# A minibinder's interface with a DUF1284 protein

The target is a bacterial DUF1284 domain-containing protein.

Target sequence: MTDDNRAEVSRWRPHHIYCEPFLAGNFPDRGERFDQIGDKIRETMQSGTDTIIEIIEGVDELCQTCPLCQNNRCQSPNGDEDAVRKWDAIVLKGLGVSYGEKRSAQEFRSLIKQKAPLDFCRTRCRWRDACSVFG

Starting binder sequence: QRLRIRVYNANRPPTPRELRAVRRALRMIRAEYGISIEELRSYPGFRVRIRQLSPNTYRVIVRARTPNGQRLRVRQRIRVPN

Folding the sequences together gives this model.
């Protein structure tokens, strides 16, 4: 058992962990801070520094920089907080993980490599044109 | 049919990687706003600027006037994998 209570823990919601590495880029008109956090997630999930990630429910670090996030809820016309939480639940189920789990970025990268693409990606995802999960 | 793409502080056509970045940016606009590339190309003043920020990252700015006369300016950070 290591005594590393100072370790950085990235607290991200499921679809940010799973989808960000496949997106063509940052969504437009969200601002510089949003872009920077999105880049951080993508770098971490593609080949970046191995850090500890905690899967959280609801608004996370990226959401907090988004101008469409109001009152701790996503207000996007393309998918509000209720819709996005359903999407998160689909990702959790597809990956076989639970809210509150902490794993290294390497463990999540390996899990995503094993399980992607999820059935949702093939049948229901509206962002398929901007996503490289199928190649 | 032909995209008016200007590379920041350069007097040259875009490279293949820069073209990929622009196409990715336009796909993100379609995904987010529902505006196809064909629609954007029909808007008065449609133009694209691109700047490389790092080896795999670009800033893409799309400008146009919408059909109702408003100015459209969309700024994106786009990653193009190796």
């Amino acid at each position: 058992m290591t005594d590393d209570n100072r370790a950085e823990v990235s607290r991200w919601r499921p679809h940010h962990i799973y989808c960000e590495p496949f997106l063509a880029g940052n969504f437009p008109d969200r601002g510089e801070r949003f872009d920077q956090i999105g880049d951080k997630i993508r770098e971490t999930m593609q080949s970046g520094t191995d850090t500890i990630i905690e899967i959280i429910e609801g608004v996370d670090e990226l959401c907090q920089t988004c101008p469409l996030c109001q009152n701790n809820r996503c207000q996007s016309p393309n998918g509000d907080e209720d819709a996005v939480r359903k999407w998160d639940a689909i990702v959790l189920k597809g990956l076989g993980v639970s809210y509150g789990e902490k794993r290294s970025a390497q463990e999540f990268r390996s899990l995503i490599k094993q399980k992607a693409p999820l059935d949702f990606c093939r049948t229901r995802c509206r962002w398929r044109d901007a996503c490289s999960v199928f190649g | 049919q032909r995209l008016r793409i200007r590379v920041y502080n350069a007097n040259r056509p875009p490279t293949p990687r820069e073209l990929r970045a622009v196409r990715r940016a336009l796909r993100m606009i379609r995904a987010e706003y529902g505006i196809s590339i064909e629609e954007l190309r029909s808007y008065p003043g449609f133009r694209v600027r691109i700047r490389q920020l790092s080896p795999n990252t670009y800033r893409v700015i799309v400008r146009a006037r919408t059909p109702n006369g408003q100015r459209l300016r969309v700024r994106q950070r786009i990653r193009v994998p190796n």

Every structure and every change in binding described here is a computed prediction, not a measurement.

## The binder's third and fourth strands

In round 1, with R to L at position 63 in place, the binder is predicted to roughly match the starting design, our first baseline. This position lies on strand 3, and neither the arginine nor the leucine makes lasting contact with the target. The lost positive charge probably has little to do at the interface, and the baseline stays as it is.

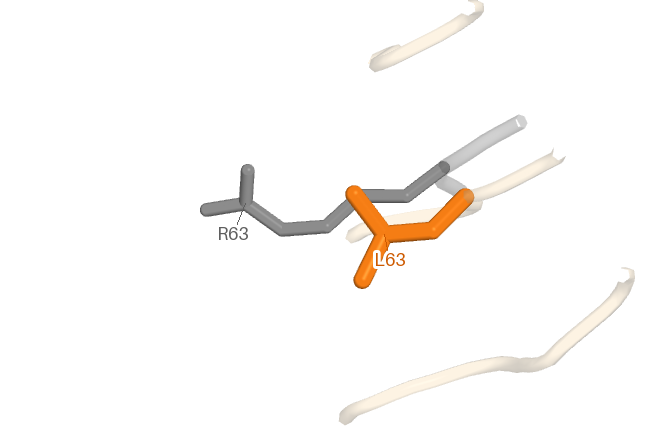
R to L at position 63, in a scheme of gray for the old side chain, orange for the new and blue for target residues, though none is near enough to appear here. The close-ups each come from a single predicted structure, whose polar contacts are dashed; the text goes by what most predictions agree on, which may be fewer bonds.

Round 2 examines R to W at position 75, and the computed result is near parity with the baseline. On strand 4, the arginine only grazes target P28 and D29. The tryptophan forms a hydrogen bond to D29, but through its backbone, so the large ring itself appears to add little. The binder keeps R75.

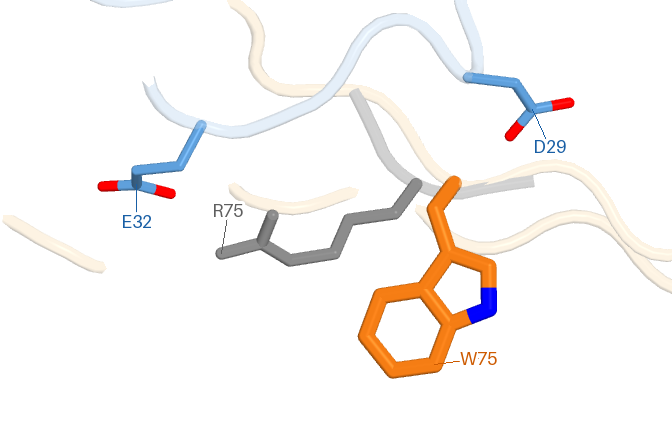
R to W at position 75, with target D29 and E32.

For Q to L at position 76, in round 3, the predicted verdict is strongly favorable. The glutamine on strand 4 rests against target P28, whereas the leucine lies against target F27. Leucine is nonpolar and suits an aromatic ring, so better hydrophobic packing is a likely reason.

Helix 1 adjusts too. Binder R27 meets target D129, the backbone of binder A31 bonds to target N78, and binder E32 now pairs with N78 backbone to backbone while leaving target P28. Binder R24 gives up its hydrogen bond to target A24. The L76 design becomes the baseline.

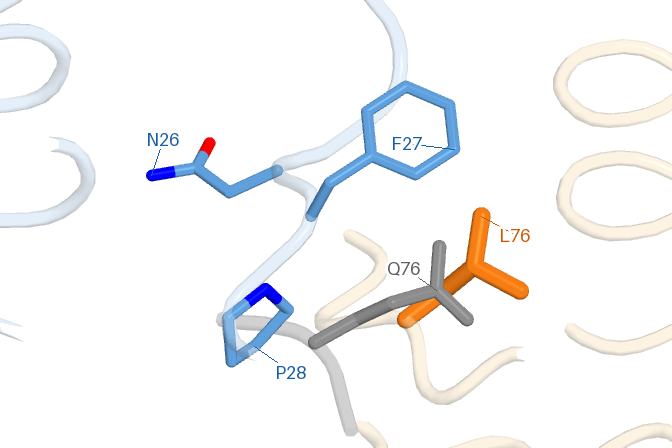
Q to L at position 76, with target N26, F27 and P28.

In round 4, the sequence containing R to L at position 77 is predicted to bind more loosely than the baseline. The leucine preserves this strand 4 position's backbone hydrogen bond with target N26 and its packing against N26 and P28. It cannot, however, reproduce the arginine's salt bridges to target D35 and D39. Losing that charge pairing probably explains the decline, and R77 stays.

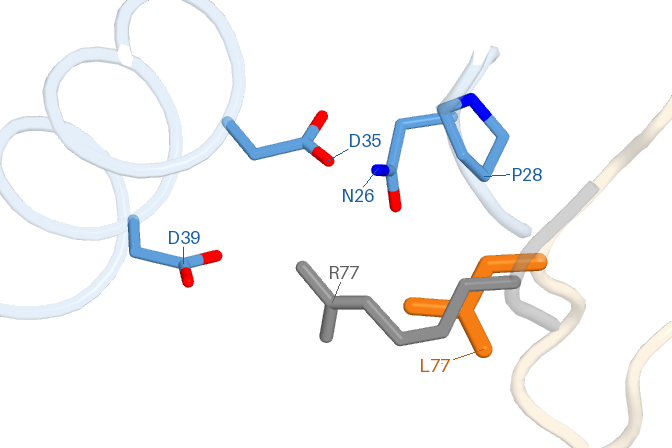
R to L at position 77, with target N26, P28, D35 and D39.

## Where helix 1 and strand 4 meet the target

The round 5 variant, A to E at position 31, is expected to lose a great deal of affinity. The alanine on helix 1 nestles against target R126 and W127, while its backbone hydrogen-bonds to target N78 and R126. The variant cannot be placed reliably on the target, so its contacts are unknown. One inference is that a longer, charged side chain does not fit here, even with an arginine nearby. The baseline is unchanged.

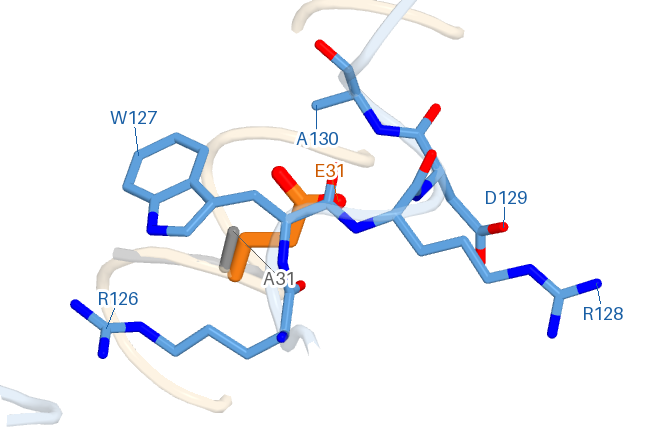
A to E at position 31, overlaid on the baseline's pose, with target R126, W127, R128, D129 and A130.

With V to Y at position 74, the round 6 binder underperforms the baseline in the prediction. The valine on strand 4 sits against target F27, but the tyrosine loses that contact and only skims target D29. Binder M28 picks up target A130, apparently without making up the difference. A compact nonpolar group seems better suited to reaching F27 from here, and V74 is retained.

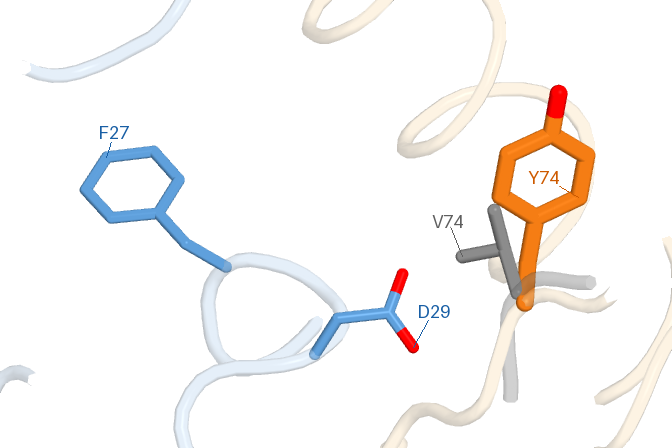
V to Y at position 74, with target F27 and D29.

Round 7 tests R to P at position 79, and the result is a large predicted loss in binding. The arginine on strand 4 hydrogen-bonds to target N26 and the backbone of L23, pairs its own backbone with that of target A24, and lies against target A24, G25 and R42. Proline makes only glancing contact with A24 and G25.

Proline has neither a long polar side chain nor a backbone NH to donate, and either lack could matter. Removing a positive charge beside target R42 does not compensate, nor do new contacts from binder M28, R75 and R77. R79 stays.

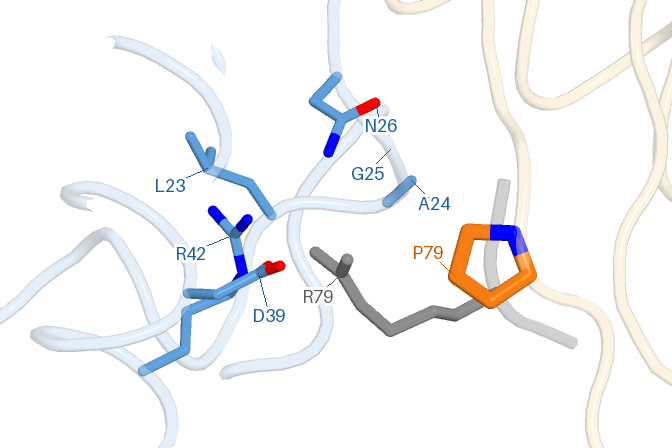
R to P at position 79, with target L23, A24, G25, N26, D39 and R42.

## Along helix 1 and into the next loop

Looking at A to L at position 31 in round 8, the computed verdict is strongly unfavorable. The leucine still touches target W127 and bonds to N78 through its backbone, but the alanine's packing and hydrogen bond with target R126 are gone. Next door, binder E32 loses target F27, W127 and its backbone pairing with N78, and both it and binder Y33 now meet target P28. The extra bulk seems to shift the helix, so the replacement is dropped.

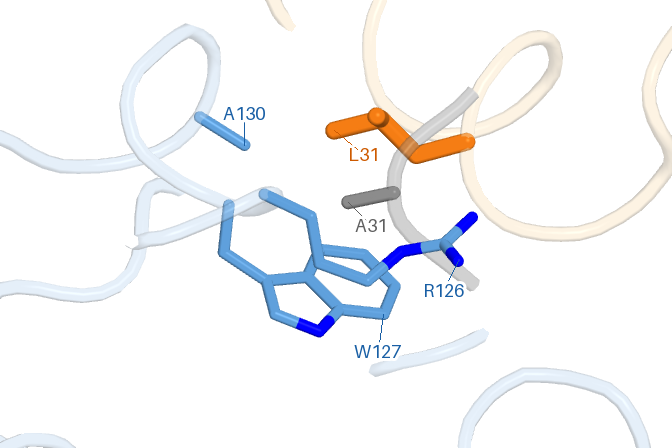
A to L at position 31, with target R126, W127 and A130.

In round 9, the sequence with A to V at position 31 is modelled as binding far more loosely. Valine is smaller than leucine, yet it too loses target R126 while keeping N78 and W127. Binder E32 again gives up W127 and its backbone pairing with N78, and binder Y33 moves from target P77 to P28. Even modest growth appears to be too much, and A31 remains.

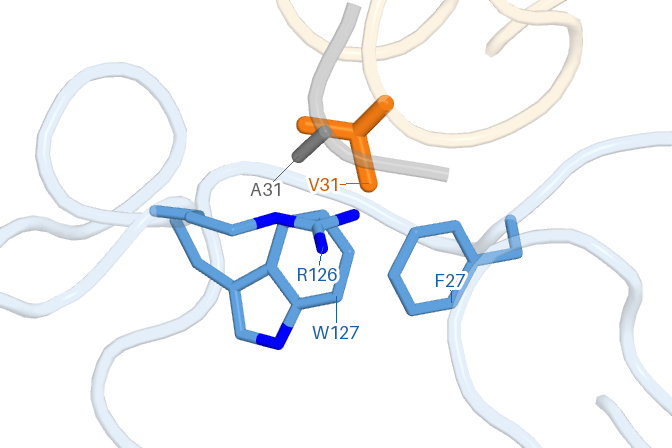
A to V at position 31, with target F27, R126 and W127.

The round 10 variant, E to Y at position 32, is expected to lose affinity. The binder's glutamate forms salt bridges with target R30 and R126 and lies against target F27, P77 and W127. Tyrosine keeps W127 and hydrogen-bonds to target R30, with other contacts rearranged around P28, N78 and R126. A neutral ring is probably a poor substitute for a negative charge between arginines. The baseline keeps E32.

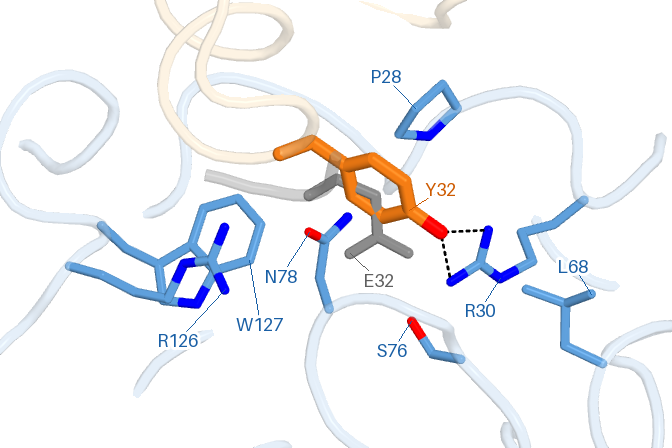
E to Y at position 32, with target residues including P28, R30, N78, R126 and W127.

With R to Y at position 27 in place, the round 11 binder is predicted to outperform the baseline. Both side chains rest against target D129 and A130, and neighboring binder M28 now reaches A130 as well. The partners change so little that the reason is uncertain, though a flat, rigid ring may cover this patch better than a flexible arginine. Y27 joins L76 in the new baseline.

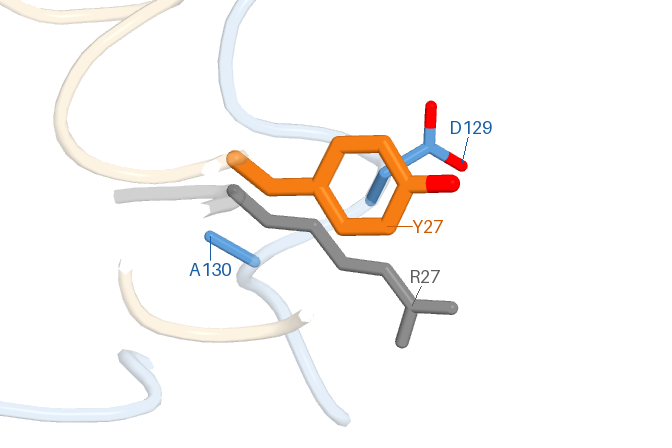
R to Y at position 27, with target D129 and A130.

Round 12 examines Y to V at position 33, and the computed result is a large loss relative to the baseline. The tyrosine, at the end of helix 1, lies against target P77, while the shorter valine merely brushes target N78. Binder E32 also loses its backbone pairing with N78, binder R73 its salt bridge to target D29, and binder R77 its contact with target P28. Aromatic rings pack well on proline, and this pairing may steady the wider interface. Y33 stays.

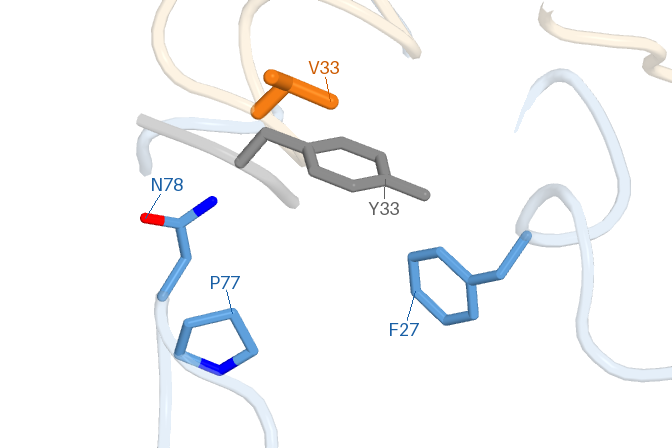
Y to V at position 33, with target F27, P77 and N78.

For G to S at position 34, in round 13, the predicted verdict is strongly unfavorable. This glycine, in the loop after helix 1, hardly touches target N78. Serine adds a hydrogen bond to target R126, but packing is lost between binder A31 and R126, binder M28 and target L23, and binder E32 and target F27. Glycine allows backbone angles that other residues resist, and the turn out of the helix may need them. The binder keeps G34.

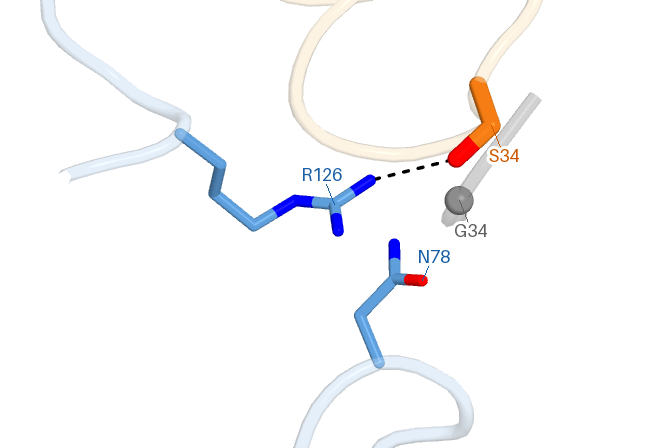
G to S at position 34, with target N78 and R126.

In round 14, the sequence containing A to T at position 31 is predicted to bind much more loosely. Threonine retains the alanine's contacts with target N78, R126 and W127, so these alone do not explain the result. Binder E32, however, loses target F27, W127 and its backbone pairing with N78. As with leucine and valine, a larger residue seems to unseat its neighbor. A31 stays.

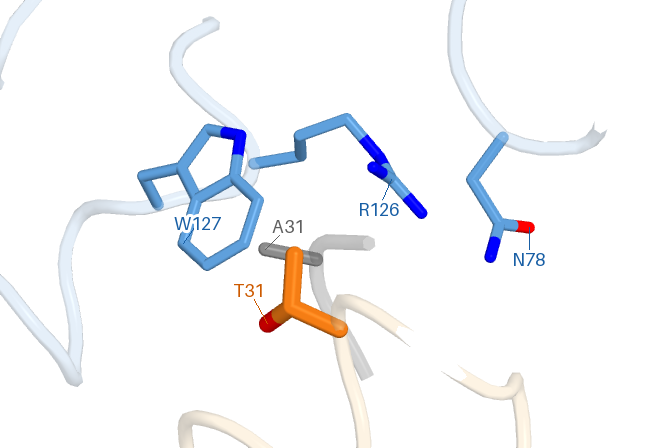
A to T at position 31, with target N78, R126 and W127.

The round 15 variant, Y to Q at position 27, is expected to lose affinity. Glutamine still touches target D129 and A130, but binder M28 loses A130. This echoes the comparison with arginine and supports the inference that a ring serves better here than a flexible polar chain. Y27 is retained.

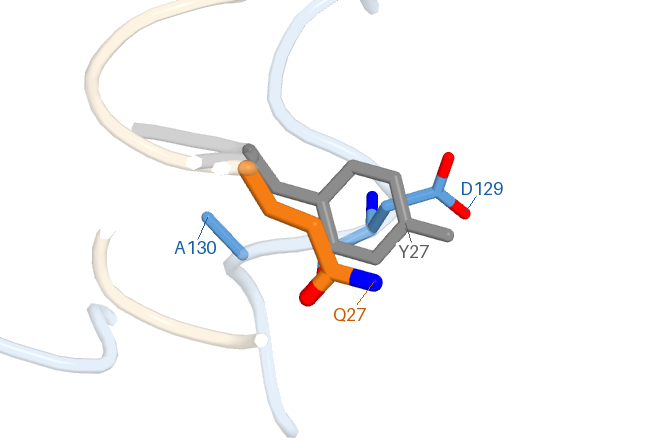
Y to Q at position 27, with target D129 and A130.

With Y to F at position 33, the round 16 binder roughly matches the baseline in predicted binding. Phenylalanine lies against target P77 as tyrosine does, although binder R77 stops packing against target N26. Read alongside the valine result, this suggests that the ring matters and the hydroxyl is dispensable. The baseline keeps Y33.

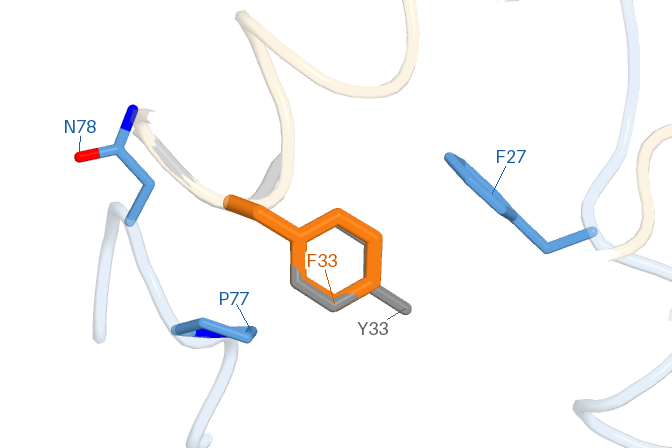
Y to F at position 33, with target F27, P77 and N78.

## Arginines on helix 1 and strand 3

Round 17 tests R to Y at position 24, and the result is a predicted loss in binding. Both residues touch target A24 from helix 1, so the differences lie elsewhere. Binder M28 loses target L23 and A24, binder E32 loses target F27, and binder E32, Y33 and V74 settle against target P28. The ring may nudge the binder into a poorer fit, and R24 stays.

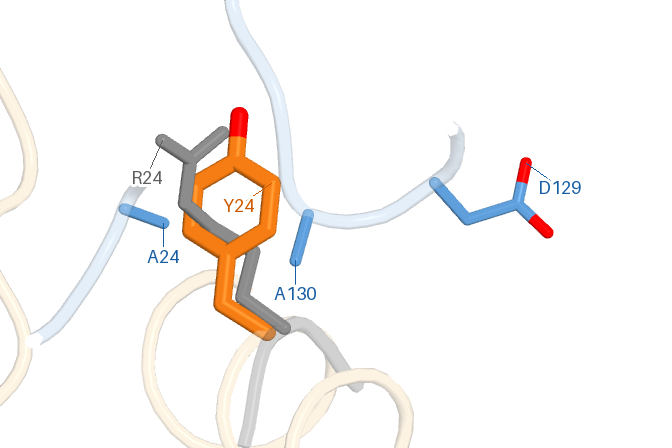
R to Y at position 24, with target A24, D129 and A130.

Looking at R to D at position 59 in round 18, the computed verdict is favorable. This strand 3 arginine pairs with target E32 in the starting design, but has no stable target contact in the baseline, and the aspartate has none either. Binder R75 gains packing against target P28 while losing its salt bridge and hydrogen bond to D29, and binder R77 loses its salt bridge to target D39.

These contacts do not explain the gain. Easing repulsion within an arginine-rich binder is one possibility. D59 is carried forward.

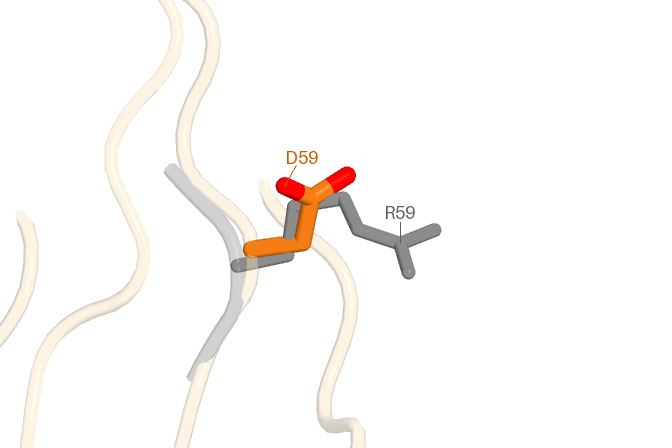
R to D at position 59, with no target residue near enough to be drawn.

## The interface as a whole

The best design combines Q to L at position 76, R to Y at position 27 and R to D at position 59. It is predicted to bind far better than the starting design, and its interface is modelled with confidence.

Final binder sequence: QRLRIRVYNANRPPTPRELRAVRRALYMIRAEYGISIEELRSYPGFRVRIRQLSPNTYDVIVRARTPNGQRLRVRLRIRVPN

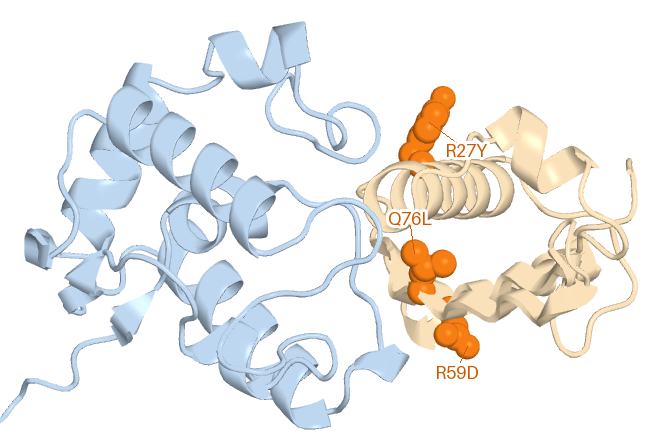
The whole final complex, with the target in pale blue, the binder in pale orange and the side chains that differ from the start as orange spheres.

The predictions favor nonpolar side chains around target F27, supplied by binder M28, V74 and L76. On helix 1, they favor aromatic rings at position 27, against target D129 and A130, and at position 33, where Y or F covers target P77. The end of that helix does best with alanine at 31, a negative charge at 32 facing target R30, and glycine at 34.

Along strand 4, the predictions favor arginine at 77 to pair with target D35, and arginine at 79 to follow the target loop from L23 to N26. Away from direct contact, they prefer aspartate to arginine at 59 for unclear reasons, while positions 63 and 75 tolerate the replacements tried.

They argue against enlarging binder A31 or G34, trading the ring at 33 for a short side chain, removing the charge at 32 or 77, placing proline at 79, or putting tyrosine at 24 or 74.